Scientist: This site on a kinase domain protein from Tetrahymena thermophila mixes greasy side chains with polar loops and strand backbone. How can an antibody Fv cover the former while satisfying the hydrogen bonds of the latter?

The target is MLILSALQKCQKITNLTLHLSQSNVNLDLAKIIASALEKCQNITNLTLDLRQNNLSQGEQKVIYDQLKNTLKKAKEITVKI

The starting Fv is VH: QVQLVQSGAEVKKPGSSVKVSCKASGGTISRYAISWVRQAPGQGLEWMGWILPIIGLTNYAQKFQGRVIITADESSNTAYMELNSLKSEDTAVYYCAKDLNYPTDGELKFRPLGLDIWGQGTMVTVSS VL: DIVLTQTPLSLPVSLGDQASISCRSSQSLVYSDGDNMLHWYLQKPGQSPKLLIYKASNRFSGVPDRFSGSGSGTDFTLKISRVEAEDLGVYFCSQSLGFDNETFGAGTKLELK

Modelled complex:
Amino acid sequence: MLILSALQKCQKITNLTLHLSQSNVNLDLAKIIASALEKCQNITNLTLDLRQNNLSQGEQKVIYDQLKNTLKKAKEITVKI
Amino acid sequence: QVQLVQSGAEVKKPGSSVKVSCKASGGTISRYAISWVRQAPGQGLEWMGWILPIIGLTNYAQKFQGRVIITADESSNTAYMELNSLKSEDTAVYYCAKDLNYPTDGELKFRPLGLDIWGQGTMVTVSS
Amino acid sequence: DIVLTQTPLSLPVSLGDQASISCRSSQSLVYSDGDNMLHWYLQKPGQSPKLLIYKASNRFSGVPDRFSGSGSGTDFTLKISRVEAEDLGVYFCSQSLGFDNETFGAGTKLELK
């Protein structure tokens, strides 16, 4: 019952923006965030603002690819570095 | 109009654990970011971490990493903070507080913006 | 860690005085969108903190207009144009720029002379 209620509430979100600039987000933490979004399968627009976390372009691609694989309905995924 | 009501004062021995509850009314806990902040007697405020229950994301201050567990239970509309391996230095008033962020229909923009609603505080005393 | 230094630590006043409290950050609190992630709280004796000002200059709902916040980057000021008895207590600045490291200043006690 609790699991279904949590999924349903997350399922109503279509536009998600997480402002995590200057937040000490390394690649490992970014992957954890991406995995948590697996429950939110109705997201069509995602912005993950990771500017000023010392992430490389290669790391940005890893995060982007994970988000794209996780969010089947996403039309736009933006990972800012 | 959201209110946060915390569990009552506790007296604990060193090495034990405490779990403080924070029940929301007038709103749904899973829609908010909930922070935990403590204040030792006569001291300032110390941030411990926050939870964003709607996506199941938690974040802990480095000082408390490994000792603190922050959770939320939607069915009881309650957030919890558990602090393990208690020491006398953990004697403090523990507050839960809601962040200003508020989701709209179909949209969540999250950034810690300040704590607008605070619980009444829970005194935790750690003594031999 | 982002260190917030408040001055003064104790501010004795008479009712009706103007009061000014400084908060200085060890690094810029400007978020990537230009917002200053610095907030002000008042804790009255025996009470929980209450939000006064968020993002440096935005007065929270229900806060009297005698409270104002200003500053940017590393230097911030809270002003009270005419101190009332209900304004006595400890004022804290805080920053939420650090996702995993929100911090508070040590506090400024506003008290009667």
């Amino acid at each position: 019952m609790l699991i279904l209620s949590a999924l349903q509430k997350c399922q109503k979100i279509t536009n998600l923006t997480l402002h995590l600039s200057q937040s000490n987000v390394n690649l490992d933490l970014a992957k954890i965030i991406a995995s948590a979004l697996e429950k939110c399968q109705n997201i069509t627009n995602l912005t993950l603002d990771l500017r000023q976390n010392n992430l490389s372009q290669g790391e940005q691609k890893v995060i982007y690819d994970q988000l794209k694989n996780t969010l089947k309905k996403a039309k736009e995924i933006t990972v800012k570095i | 109009q959201v209110q946060l009501v915390q569990s009552g004062a506790e007296v604990k021995k060193p090495g034990s654990s405490v779990k403080v509850s924070c029940k929301a009314s007038g709103g749904t806990i899973s829609r908010y970011a909930i922070s935990w902040v403590r204040q030792a007697p006569g001291q300032g405020l110390e941030w411990m971490g926050w939870i964003l229950p709607i996506i199941g994301l938690t974040n802990y201050a480095q000082k408390f990493q490994g000792r603190v567990i922050i959770t939320a239970d939607e069915s009881s509309n309650t957030a919890y903070m558990e602090l393990n391996s208690l020491k006398s230095e953990d004697t403090a008033v523990y507050y839960c507080a809601k962040d200003l962020n508020y989701p709209t229909d179909g949209e969540l923009k999250f950034r810690p913006l300040g704590l607008d609603i605070w619980g009444q505080g829970t005194m935790v005393t750690v003594s031999s | 860690d982002i260190v917030l230094t408040q001055t003064p630590l104790s501010l004795p006043v008479s009712l009706g005085d103007q009061a000014s409290i400084s908060c200085r950050s060890s690094q810029s609190l400007v978020y990537s969108d230009g917002d200053n992630m610095l907030h002000w709280y008042l804790q009255k004796p025996g009470q929980s903190p209450k939000l006064l000002i968020y993002k440096a200059s935005n007065r929270f709902s229900g806060v009297p207009d005698r409270f104002s916040g200003s500053g940017s980057g590393t230097d911030f000021t809270l002003k009270i144009s005419r101190v009332e008895a209900e304004d006595l207590g400890v004022y804290f600045c805080s920053q939420s720029l650090g996702f995993d490291n929100e911090t508070f200043g040590a506090g400024t006690k506003l008290e009667l002379k």

Colleague: Every structure, and every gain, loss or tie, is computed rather than measured. Numbering is sequential along each chain. H: and L: mark the antibody's heavy and light chains, and unprefixed residues are the target's. Each round modifies the incumbent, the best design so far.

Scientist: What happens with H:I55A in CDR-H2 plus L:L97V in CDR-L3?

Colleague: Computed binding goes down sharply. H:Ile55 originally rests against Leu18 and Leu37, and L:Leu97 against Gln22. The variant has no reliable placement. Shortening both side chains may remove needed packing, but this round cannot apportion the loss.

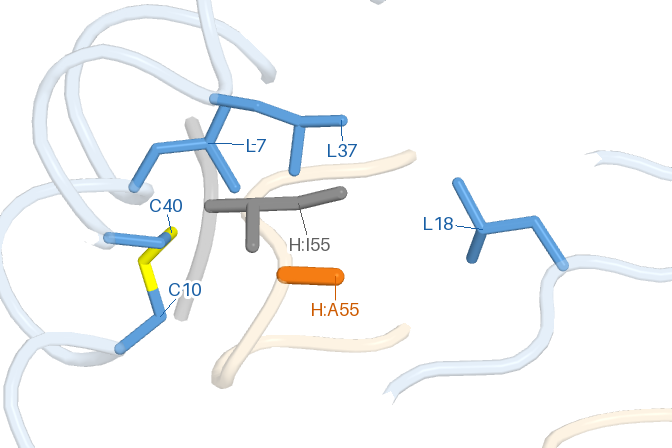
H:I55A near target Leu18 and Leu37, with the old side chain gray, the new one orange and target residues blue. Only one of the repeated predictions is pictured each time, with dashes for its possible hydrogen bonds; a bond that most other predictions lack is treated as absent in the text.

Scientist: And H:L108Q, in CDR-H3?

Colleague: It is predicted to weaken binding. The leucine lies against Ile13 and Leu16 while its backbone hydrogen-bonds to that of Asn15 and Thr17. With glutamine the pose is uncertain; a polar amide probably suits those greasy neighbours poorly.

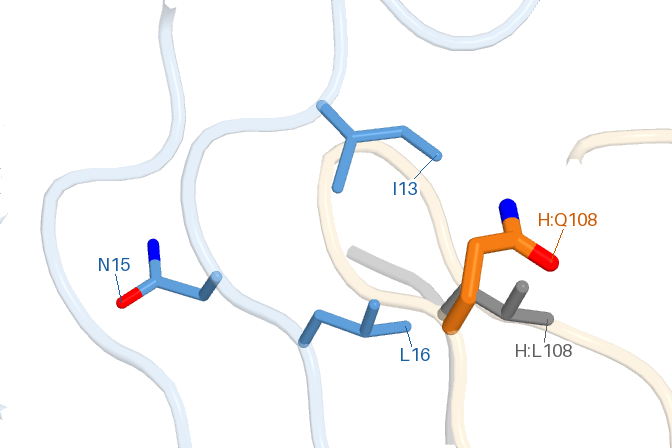
H:L108Q beside target Ile13, Asn15 and Leu16.

Scientist: What about H:G106Y, in the same loop?

Colleague: Computed binding holds level. Tyrosine keeps glycine's backbone hydrogen bonds to Thr14 and Asn15, which need no particular side chain. Elsewhere, H:Leu108 loses Ile13, and L:Tyr31 its hydrogen bond to His19.

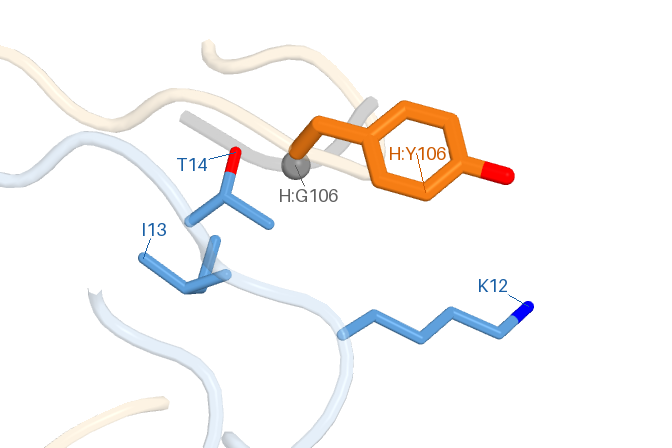
H:G106Y beside target Lys12, Ile13 and Thr14.

Scientist: How does H:I55Y fare with L:F99Q, in CDR-L3?

Colleague: The pair is predicted to bind far worse, and the model cannot place it with confidence. Tyrosine may crowd Leu18 and Leu37, or glutamine may poorly replace the ring lying against Leu20 and Ser23. The starting design remains the incumbent.

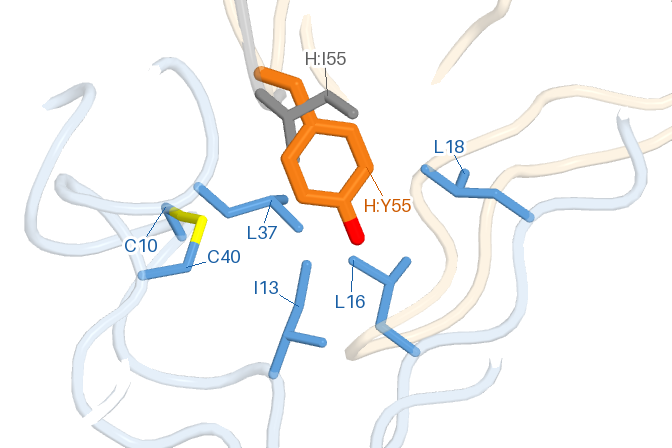
H:I55Y laid onto the earlier design's pose, near target Leu18 and Leu37.

Scientist: And L:F99A alone?

Colleague: That is predicted to boost binding greatly, and it becomes the incumbent. The ring's packing against Leu20 and Ser23 gives way to a hydrogen bond from the alanine's backbone to Ser23. Removing bulk may let the loop settle closer.

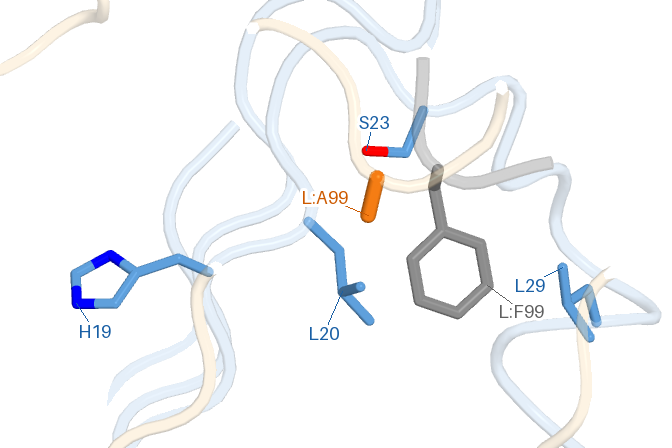
L:F99A near target Leu20 and Ser23.

Scientist: What does H:F110Y do in CDR-H3?

Colleague: By the model, it is much less likely to bind. Backbone pairing with Thr17 and His19 survives, but the packing against Leu18 disappears. The added hydroxyl probably fits badly in a nonpolar spot, where it would shed water without gaining a partner.

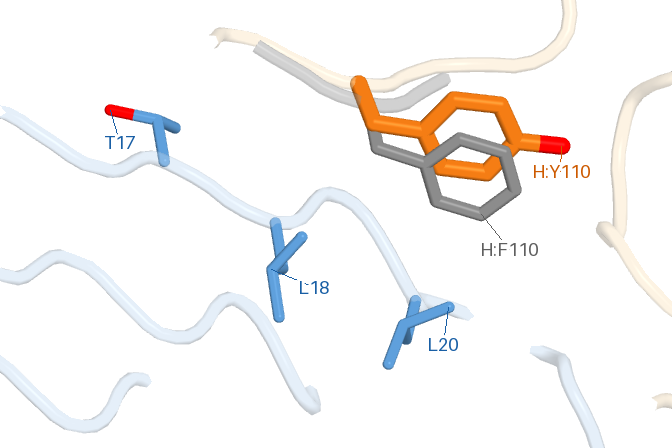
H:F110Y beside target Thr17, Leu18 and Leu20.

Scientist: What about L:L97V by itself?

Colleague: Predicted binding is essentially unchanged, so the leucine stays. Valine only grazes Ser21 and Gln22, where leucine lies against Gln22, and H:Ile54 picks up Lys9. This points to H:I55A as the trouble in the opening round, although the background now differs.

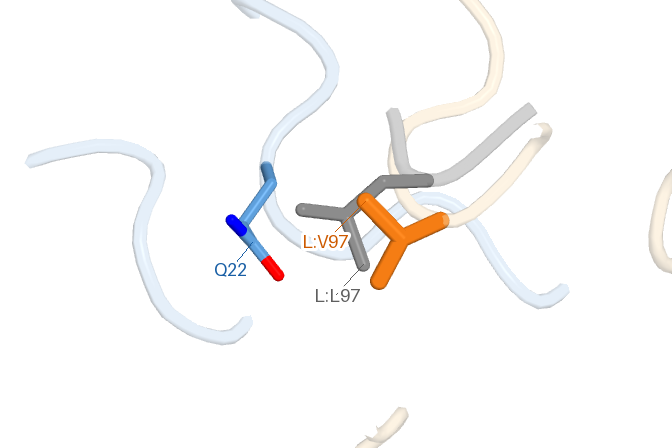
L:L97V beside target Gln22.

Scientist: And H:L108F with L:G98L, one in each CDR3?

Colleague: Together they are predicted to diminish binding. Phenylalanine retains the leucine's packing on Ile13 and Leu16 and its backbone bonds. L:Leu98 rests on Gln22, where glycine only skims Ser21 to Ser23. These contacts do not explain the loss, and neither substitution is isolated.

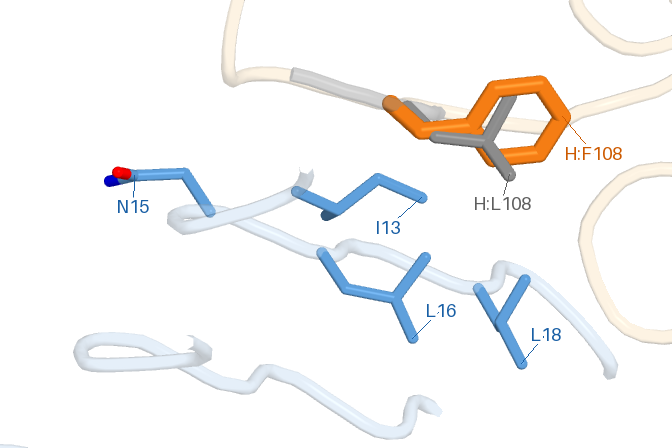
H:L108F near target Ile13, Leu16 and Leu18.

Scientist: How about H:K109V, in CDR-H3?

Colleague: Computed binding goes up, and the valine is carried forward. Both side chains lie against Thr17, so the contacts offer no explanation. Beta-branched residues favor extended backbone, however, and valine may steady this stretch as it pairs with the target's strand.

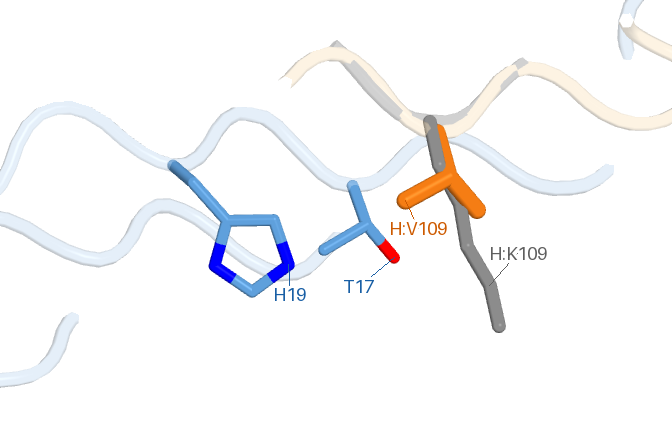
H:K109V beside target Thr17 and His19.

Scientist: What comes of H:G106V with H:L108V?

Colleague: The pair is predicted to strengthen binding, and both join the incumbent. The backbone bonds to Thr14, Asn15 and Thr17 persist, and H:Val108 still covers Ile13 and Leu16. Strand preference is again a plausible reason, but neither valine can take the credit alone.

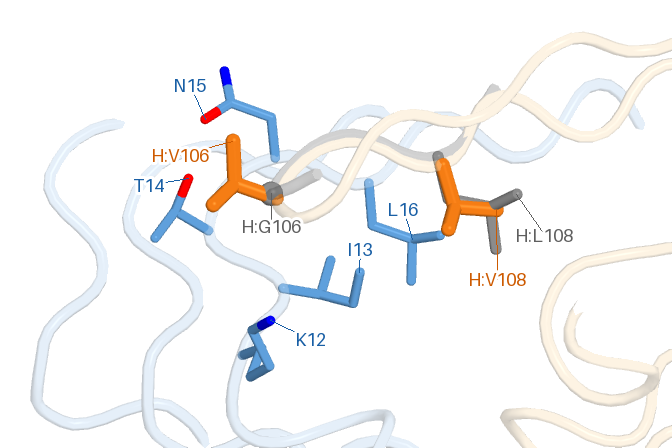
H:G106V and H:L108V along target Lys12 to Leu16.

Scientist: And H:E107S, between them?

Colleague: It makes little difference to computed binding and is not kept. Glutamate lies against Asn15, whereas serine just brushes it and Ile13. CDR-H2 gains contacts with Leu2, Ile3 and Ser5, while packing against Lys9, Ile33 and Asn24 is lost elsewhere.

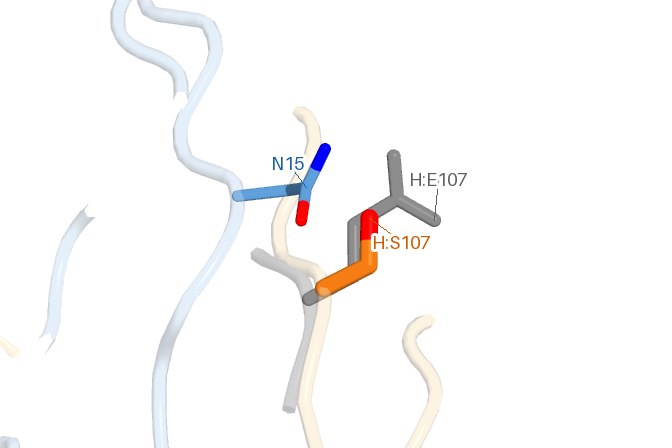
H:E107S beside target Asn15.

Scientist: What about H:P112R, further along CDR-H3?

Colleague: This variant is predicted to bind better and takes over as incumbent. Proline grazes His19, and arginine has no lasting target contact. H:Trp50 gains Leu2 and H:Gly56 hydrogen-bonds to Ser5, while packing against Lys9, Ile33 and Asn24 goes. Similar shifts bring no gain with H:E107S, so the cause is unclear; removing proline may relax the loop.

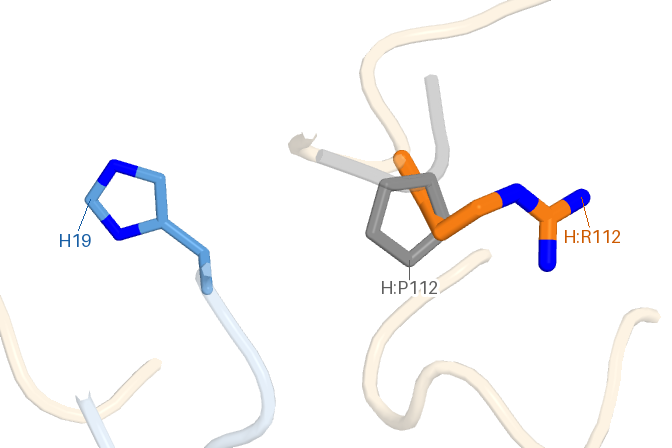
H:P112R near target His19.

Scientist: How does H:L57I do in CDR-H2?

Colleague: Computed binding stays about where it is. Leucine brushes Ile3 and Ile33; isoleucine brushes Leu2, Ile3, Leu4 and Ala36. Contacts with Gln8 and Met1 appear elsewhere, and an H:Gly56 bond to Ser5 goes. Neither isomer packs firmly, which may explain the tie.

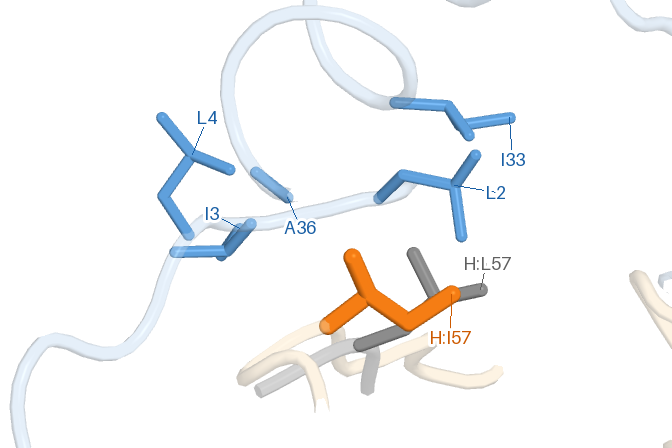
H:L57I near target Leu2, Ile3, Leu4, Ile33 and Ala36.

Scientist: And H:V108F?

Colleague: The model finds it about as likely to bind, so valine stays. The ring keeps Leu16 and the backbone pairing but loses Ile13, while H:Leu57 regains Ile33. Phenylalanine's acceptability here casts suspicion on L:G98L in the earlier pair, though the loop has since changed.

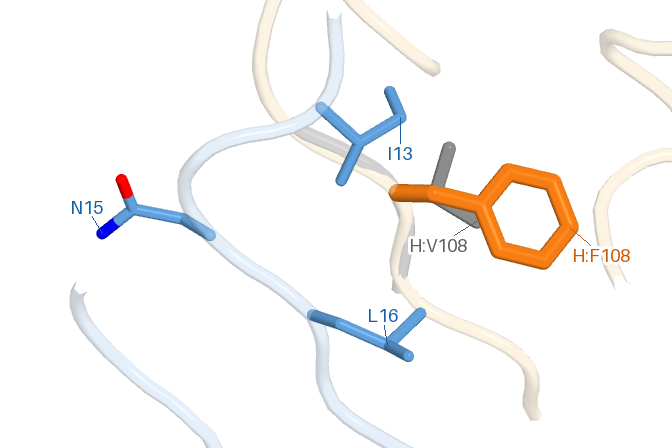
H:V108F beside target Ile13, Asn15 and Leu16.

Scientist: What does H:W50F do in CDR-H2?

Colleague: Predicted binding hardly moves. The smaller ring gives up tryptophan's hold on Leu2. Hydrogen bonds from H:Gly56 to Ser5 and H:Tyr60 to Met1 are also lost, while H:Arg31 gains Ile13. The tryptophan is retained but appears dispensable.

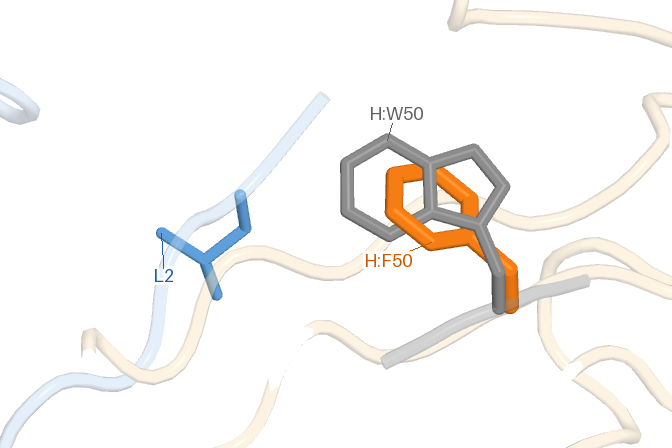
H:W50F near target Leu2.

Scientist: And H:T58V, in that loop?

Colleague: It is neutral for computed binding and is set aside. Valine preserves the backbone pairing with Ile3 and rests against Ser5 instead of hydrogen-bonding to it. The two side chains have similar shapes, so the hydroxyl seems to add little.

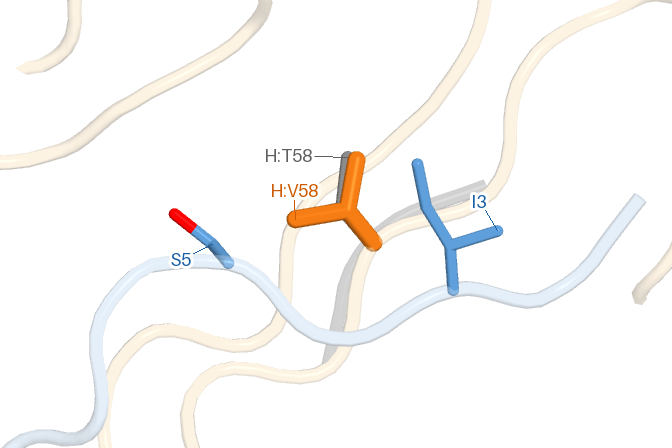
H:T58V beside target Ile3 and Ser5.

Scientist: What about L:D100L, in CDR-L3?

Colleague: Predicted binding is much the same, and the incumbent stands. Aspartate lies against Ser23 and hydrogen-bonds to Asn24; leucine packs against both. H:Arg31 also gains Ile13, and H:Leu57 gains Leu4. The extra packing may offset the lost bond.

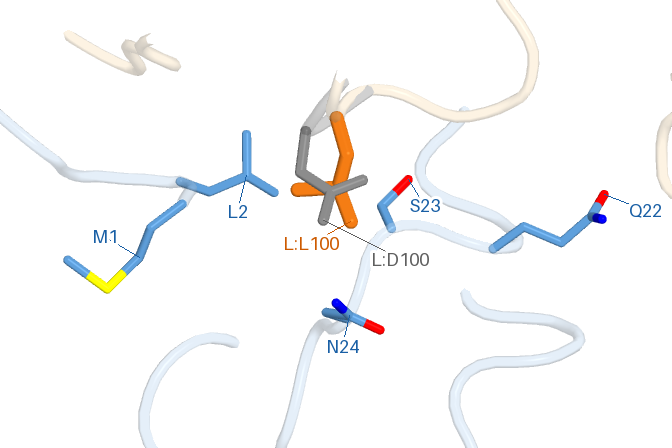
L:D100L near target Ser23 and Asn24.

Scientist: Which design comes out best overall?

Colleague: The one carrying L:F99A, H:K109V, H:G106V, H:L108V and H:P112R. It is predicted to bind far better than the start, with a confidently modelled interface.

Its sequence is VH: QVQLVQSGAEVKKPGSSVKVSCKASGGTISRYAISWVRQAPGQGLEWMGWILPIIGLTNYAQKFQGRVIITADESSNTAYMELNSLKSEDTAVYYCAKDLNYPTDVEVVFRRLGLDIWGQGTMVTVSS VL: DIVLTQTPLSLPVSLGDQASISCRSSQSLVYSDGDNMLHWYLQKPGQSPKLLIYKASNRFSGVPDRFSGSGSGTDFTLKISRVEAEDLGVYFCSQSLGADNETFGAGTKLELK

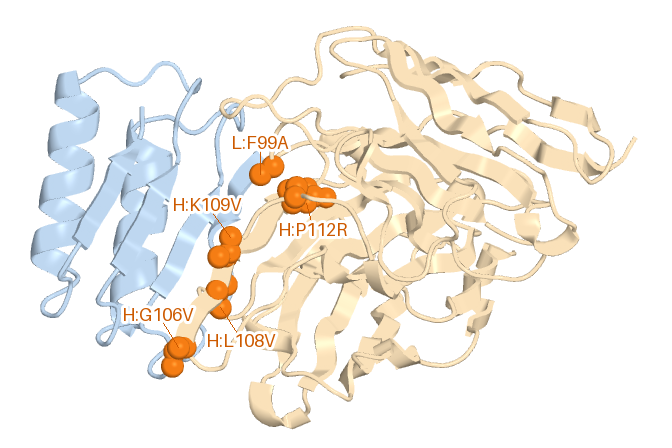
The whole final complex, with the target pale blue, the binder pale orange and side chains that differ from the start as orange spheres.

Scientist: So what does this target want from a binder?

Colleague: The predictions favor an extended CDR-H3 whose backbone, at H:Val106, H:Val108 and H:Phe110, pairs with the target between Thr14 and His19. Valine suits this stretch, including H:Val109 over Thr17. H:Val108 supplies a nonpolar side chain for Ile13 and Leu16, with some freedom in size, while H:Phe110 covers Leu18 and Leu20. Arginine is preferred to proline at H:112, apparently indirectly.

In CDR-H2, H:Ile54 covers Cys10 and Ile13, and H:Ile55 covers Leu18 and Leu37. The latter looks worth preserving, though its replacements appear only in pairs. Backbone bonds from H:Gly56, H:Thr58 and H:Tyr60 engage the target between Met1 and Ser5, where the side-chain swaps tried matter little. The light chain meets Ser21 to Asn24, and there the model prefers a small L:Ala99, its backbone bonded to Ser23.

Above all, the predictions argue against polar groups at the greasy contacts, whether glutamine at H:108 or tyrosine's hydroxyl at H:110. They also disfavor phenylalanine at L:99 and, more tentatively, leucine at L:98.